Side-chain replacements in a minibinder against a Pseudomonas DUF1722 domain-containing protein

Target sequence: MPHSPAKPKIAISAWQQLCQEGLTRRGLTDFHSRYKYLLMAHNPQQYKVLGNLLGNMGDTDPKELGARYFSELMAALKKCATRGTHANVLQHLSGYLKQAISRVDKQEVQHVISQYRQGFVPLVVPLTLLRHHFNQHPDPYIAQQVYLQPHPENLSLRNAIQ

Starting binder sequence: RRRSPREVVRRLGARVGLPPEVQRFIQSVANGVSPARIFDNAVDIYNADADDDEPDEETIDLAIDLLEDFLLVVQAYFPSLRDPARAAYRALRR

Structure prediction before any mutation:
Amino acid sequence: MPHSPAKPKIAISAWQQLCQEGLTRRGLTDFHSRYKYLLMAHNPQQYKVLGNLLGNMGDTDPKELGARYFSELMAALKKCATRGTHANVLQHLSGYLKQAISRVDKQEVQHVISQYRQGFVPLVVPLTLLRHHFNQHPDPYIAQQVYLQPHPENLSLRNAIQ
Amino acid sequence: RRRSPREVVRRLGARVGLPPEVQRFIQSVANGVSPARIFDNAVDIYNADADDDEPDEETIDLAIDLLEDFLLVVQAYFPSLRDPARAAYRALRR
Repeated sequence: MPHSPAKPKIAISAWQQLCQEGLTRRGLTDFHSRYKYLLMAHNPQQYKVLGNLLGNMGDTDPKELGARYFSELMAALKKCATRGTHANVLQHLSGYLKQAISRVDKQEVQHVISQYRQGFVPLVVPLTLLRHHFNQHPDPYIAQQVYLQPHPENLSLRNAIQ
Repeated sequence: RRRSPREVVRRLGARVGLPPEVQRFIQSVANGVSPARIFDNAVDIYNADADDDEPDEETIDLAIDLLEDFLLVVQAYFPSLRDPARAAYRALRR
């Protein structure tokens, strides 16, 4: 069951840094925000579960939830993303561009996502197209998304999974 | 025709059955807190389908996901709003 070694190593390193800085509610929530679309691609059910864990934290010390959150995140990322779940994530991300790009450009994005969903192009094609548009129309929330960050091993693994 | 943030919250709330007091809370917090950019993104996404009276279900789901994220951030950043934001979050996910 191959999973990209770079994905677990990057997430582990980011988590260790967060814990070294002192795990706070802000830090945990910001970490979740960066990983939500990657989580959605790999395990949509756990995407819901982990969101609920944070949304129901209440007065619980984030250190008490942190080990559970990270353990369940890492387990969820072991499940291979599918072409369908990638296509769903790409479709969600394209929604952030609906106000920013022309009707013609929106049609191209939709067409390329559809071509990916049908298996006619590899993942790197719609992903590169979305990154291009987000470079032209920066959004701080989108810029932090691990799913969209360029990483050669992630792109290679995503293409292999198709 | 773009709808106001208040009207967007009302329409999304009607779609998921939000109590009116939760709708008022969301709008009140969005007007007063610095992480309102996530809320603004939700409003912008809802308004992206200018041709129709109501956006498609995918667009509505995305807007609701962003409202959930907004409420997670409110809980994390504003202790005095944590309990009502958690209650609003739970109402959205029902």

The site was mostly helical. Binder helix 3 lay against target Gly95, Tyr96, Gln99 and Asp139 to Tyr141. Helix 4 ran from target Tyr96 past Lys36 to Arg25 and Arg26, and helix 5 covered target Gly51 to Gly58. All structures and binding outcomes here were computed by a predictive model, not measured. Each variant was compared with the baseline, the best design up to that point.

1. Asn41 to Lys in helix 3, with Leu72 to His in helix 4, scored above the starting design. Asn41 had hydrogen-bonded to target Asp139; lysine formed a salt bridge there and laid its long chain against target Tyr96 and Tyr141. His72 retained leucine's contact with target Leu54 and added a hydrogen bond to the backbone of target Gly51. Each plausibly helped by combining packing with a polar bond, although neither was tested alone. Both entered the baseline.

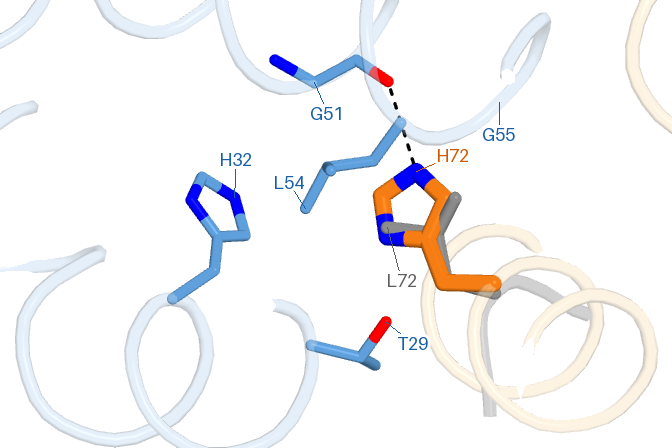
Leu72 to His near target Gly51, Leu54 and Gly55, with the old side chain gray, the new one orange and target residues blue. The close-ups each come from a single predicted structure, whose polar contacts are dashed; the discussion ignores those that don't recur across predictions.

2. Tyr89 to His and Arg90 to Lys, both in helix 5, scored below the baseline. The shorter histidine still rested on target Asn52 and Gly55 but lost tyrosine's hydrogen bonds to target Asn52 and the Gly51 backbone. Lys90 only grazed target Asn56, to which arginine had hydrogen-bonded. Conserving a ring and a positive charge was apparently not enough.

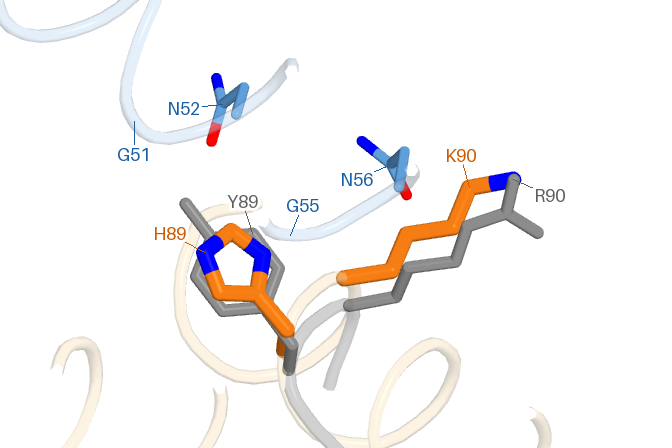
Tyr89 to His and Arg90 to Lys beside target Gly51, Asn52, Gly55 and Asn56.

3. With Gln75 to Asn and Ala76 to Tyr in helix 4, the variant scored far below the baseline, and no reliable complex was predicted. Gln75 had hydrogen-bonded to the backbone of target Gly55, while Ala76 sat against target Arg25 and Thr29. Asparagine may have been too short, or tyrosine too bulky.

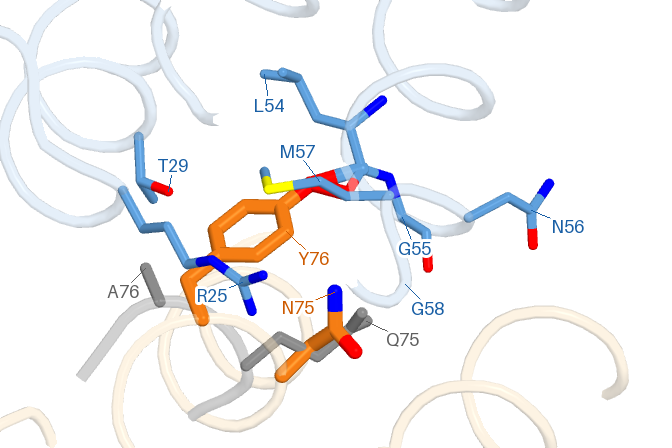
Gln75 to Asn and Ala76 to Tyr among target Arg25, Thr29, Gly55 and Met57.

4. Arg82 to Gln and Tyr89 to Phe, in helix 5, scored below the baseline. Gln82 removed a like-charge pairing with target Arg25, but also the packing against it. Phe89 stayed on target Asn52 and Gly55 yet, lacking a hydroxyl, made none of tyrosine's hydrogen bonds. Together with variant 2, this suggested that the hydroxyl mattered.

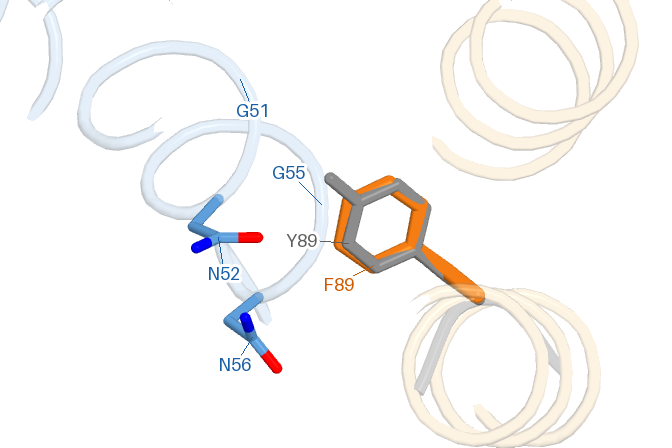
Tyr89 to Phe beside target Gly51, Asn52 and Gly55.

5. Combining Asp69 to Trp in helix 4 with Arg82 to Ala scored far below the baseline, leaving the binder's placement uncertain. Asp69 had formed a salt bridge with target Lys36 and a hydrogen bond with target Tyr141, and a bulky neutral ring could not supply that charge. Alanine also removed the chain that had touched target Arg25 and Gly58, so either replacement could have been responsible.

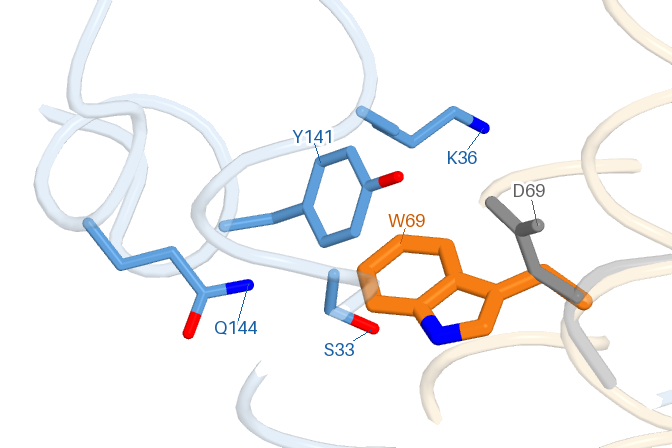
Asp69 to Trp, overlaid on the baseline pose, near target Ser33, Lys36 and Tyr141.

6. Asp49 to Glu in a loop, with Leu66 to Met in helix 4, scored about level with the baseline. The longer glutamate formed a salt bridge with target Lys98, which aspartate had only brushed. Methionine, also hydrophobic, took over leucine's packing against target Tyr96 and Tyr141. The new bridge brought no evident net gain, and neither replacement was kept.

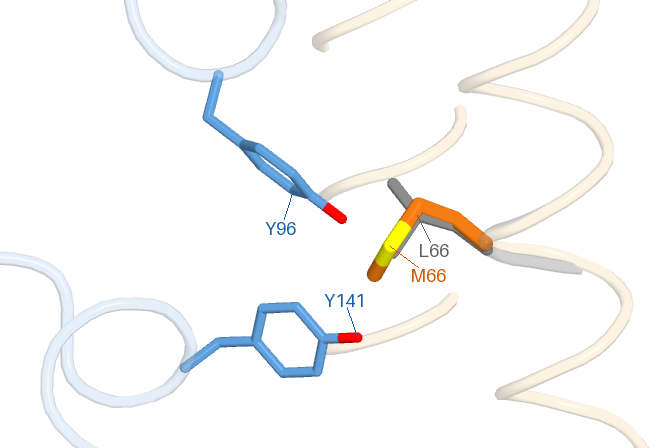
Leu66 to Met against target Tyr96 and Tyr141.

7. Asp56 to Arg in a loop and Tyr77 to Trp in helix 4 also scored roughly level with the baseline. Arg56 turned a salt bridge with target Lys98 into a like-charge pairing. Trp77 still leaned on target Arg26 but lost the hydrogen bond to target Asp30. These interactions seemed dispensable, though the baseline stayed unchanged.

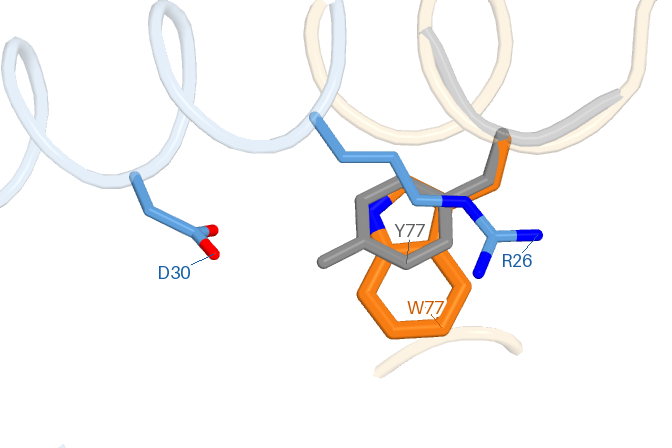
Tyr77 to Trp beside target Arg26 and Asp30.

8. His72 to Gln with Ala76 to Tyr scored far below the baseline and gave no dependable binding mode. Glutamine could in principle hydrogen-bond to target Gly51, but lacked the ring that had packed there and on target Leu54. Tyr76 recurred from variant 3, pointing to crowding near target Arg25 and Thr29 as a possible shared cause.

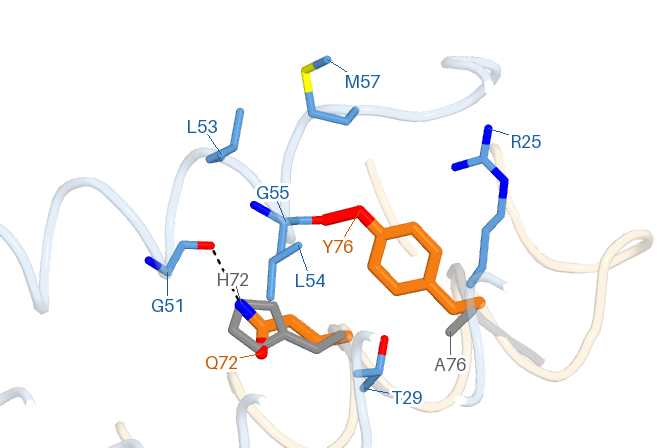
His72 to Gln and Ala76 to Tyr among target Arg25, Thr29, Gly51 and Leu54.

9. Gln75 to Ile with Tyr77 to Arg scored below the baseline. Isoleucine still touched target Gly55, but could not hydrogen-bond to its backbone and lost contact with target Met57. Arg77 packed against target Arg26 despite their like charges and gave up the bond to target Asp30. The pairing left the cost of each unresolved.

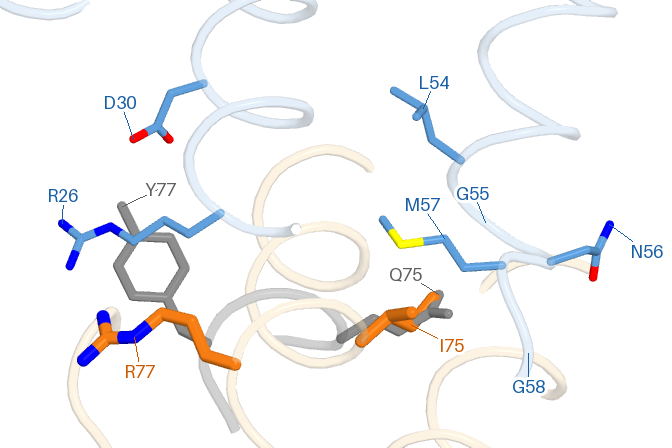
Gln75 to Ile and Tyr77 to Arg near target Arg26, Asp30, Gly55 and Met57.

10. Gln75 to Ala, again with Tyr77 to Arg, scored far below the baseline, and the model could not place the binder with confidence. Only position 75 differed from variant 9. Alanine lacked both glutamine's amide and isoleucine's bulk, so packing against target Gly55 probably mattered as well as hydrogen bonding.

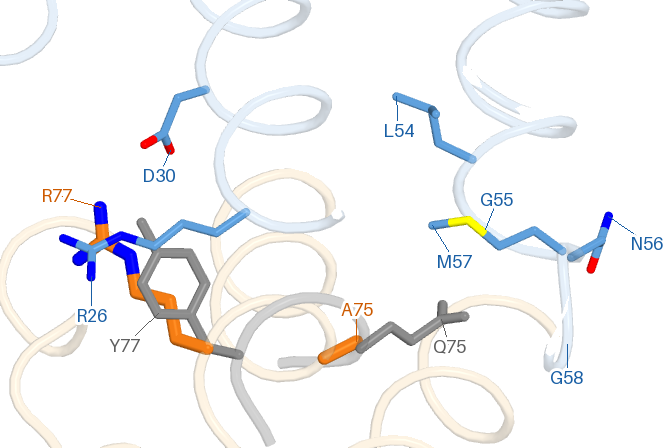
Gln75 to Ala and Tyr77 to Arg near target Arg26, Asp30, Gly55 and Met57.

11. The variant carrying Asp44 to Lys in helix 3 and Arg90 to Asn scored far below the baseline, with no credible docked structure. Asp44 had bonded to target Gln99 through its backbone, so that contact did not explain a side-chain effect. The short asparagine may have failed to reach target Asn56 as arginine had.

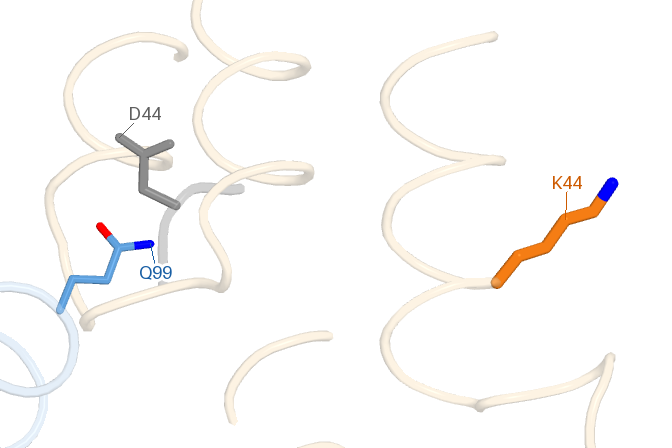
Asp44 to Lys, overlaid on the baseline pose, beside target Gln99.

12. Val73 to Ile in helix 4, with Arg86 to Trp in helix 5, scored far below the baseline; the predicted complex was unreliable. Val73 had made only glancing contact with target Thr29, and Arg86 had lain on target Asn56. A rigid indole may have fitted that polar surface poorly, but these sparse contacts left the size of the drop unexplained.

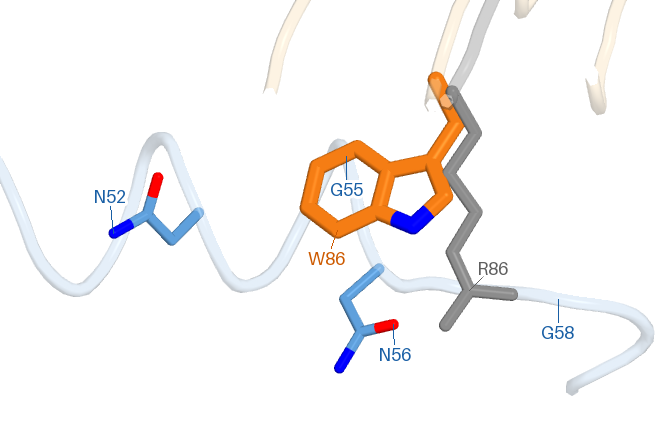
Arg86 to Trp near target Asn52, Gly55, Asn56 and Gly58.

13. Asp69 to Glu and Gln75 to Ser scored far below the baseline and yielded no trustworthy arrangement. Glutamate preserved the charge facing target Lys36, although its extra length may have disturbed the geometry. Serine was probably too short to cover target Gly55 and Met57, consistent with the other small residues tried at position 75.

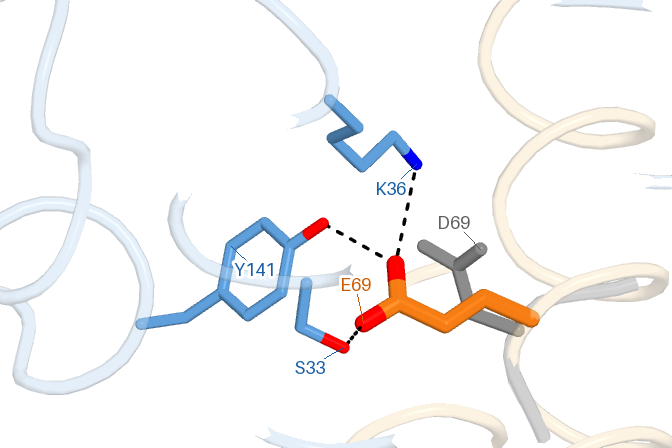
Asp69 to Glu near target Ser33, Lys36 and Tyr141.

14. For Asp44 to Asn with Ala76 to Phe, the variant scored far below the baseline, without a well-defined complex. As in variants 3 and 8, an aromatic ring probably crowded alanine's place against target Arg25 and Thr29. However, this variant also shared the loss of Asp44 with variant 11, so a role for that acid remained possible.

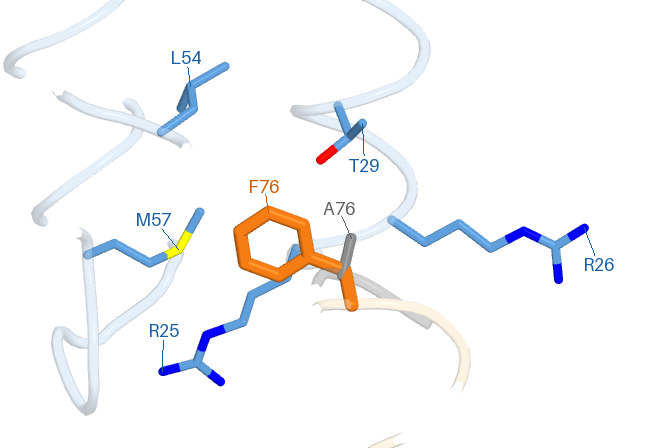
Ala76 to Phe among target Arg25, Arg26, Thr29 and Met57.

15. Glu58 to Asp and Leu62 to Gln, in helix 4, scored above the baseline. The shorter Asp58 let go of target Gln91. Gln62 exchanged leucine's packing on target Gly95 and Tyr96 for contact with target His92 and a hydrogen bond to its backbone. Binder Asn47 and Asp65 gained hydrogen bonds to target Gln99 and Tyr47, respectively, while bonds to target Lys98 disappeared. The binder may have settled into a better position, and both replacements were carried forward.

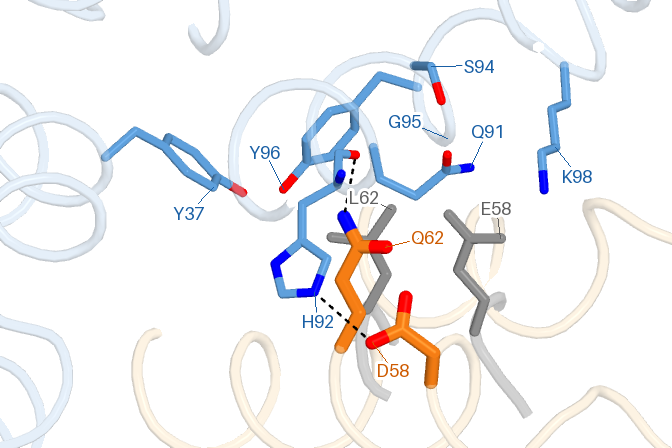
Glu58 to Asp and Leu62 to Gln near target Gln91, His92, Gly95 and Tyr96.

16. Ile38 to His in helix 3, with Tyr77 to Arg, scored above the new baseline, and both were kept. Histidine maintained isoleucine's packing on target Tyr141 and added a hydrogen bond to target Ser33, a plausible source of the gain. Arg77 again lay against target Arg26 and lost tyrosine's contacts with target Asp30. Its acceptability here suggested that position 75 had driven the losses in variants 9 and 10, though the baseline had since changed.

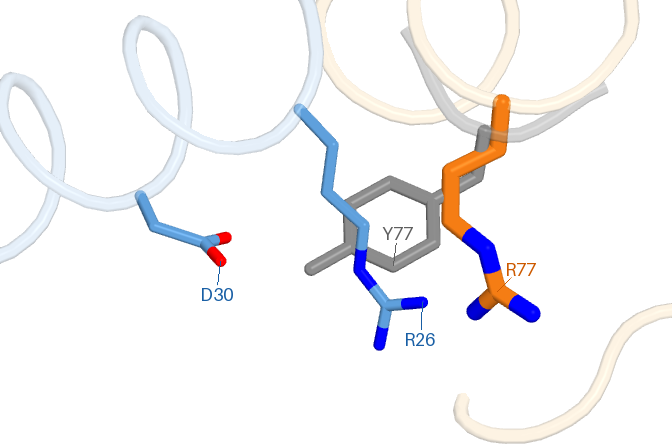
Tyr77 to Arg beside target Arg26 and Asp30.

Variant 16 was the best overall, scoring far above the starting design with a confidently predicted interface. It carried His38, Lys41, Asp58, Gln62, His72 and Arg77.

Final binder sequence: RRRSPREVVRRLGARVGLPPEVQRFIQSVANGVSPARHFDKAVDIYNADADDDEPDEDTIDQAIDLLEDFLHVVQARFPSLRDPARAAYRALRR

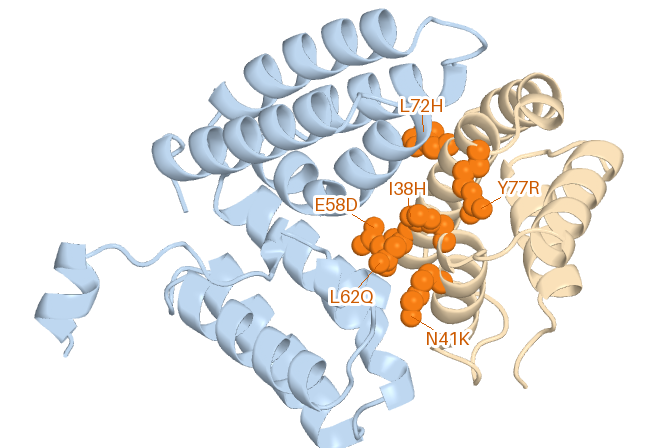
The final complex, with the target pale blue, the binder pale orange and side chains differing from the start as orange spheres.

The predictions favored side chains that both packed and made polar bonds, although paired replacements left individual credit uncertain. Around target Tyr96 and Tyr141, these were binder His38 reaching target Ser33 and Lys41 reaching target Asp139, alongside hydrophobic residues at 45 and 66. Binder Asp65 and Asp69 complemented target Lys36. Binder Gln62, His72, Gln75 and Tyr89 bonded to exposed target backbone, while Arg90 reached target Asn56.

The predictions argued against aromatic residues at binder positions 76 and 86, short or nonpolar residues at 75, loss of the Tyr89 hydroxyl, and replacement of Asp44, Asp69 or Arg90. Position 77 appeared permissive, and salt bridges to target Lys98 offered little evident benefit.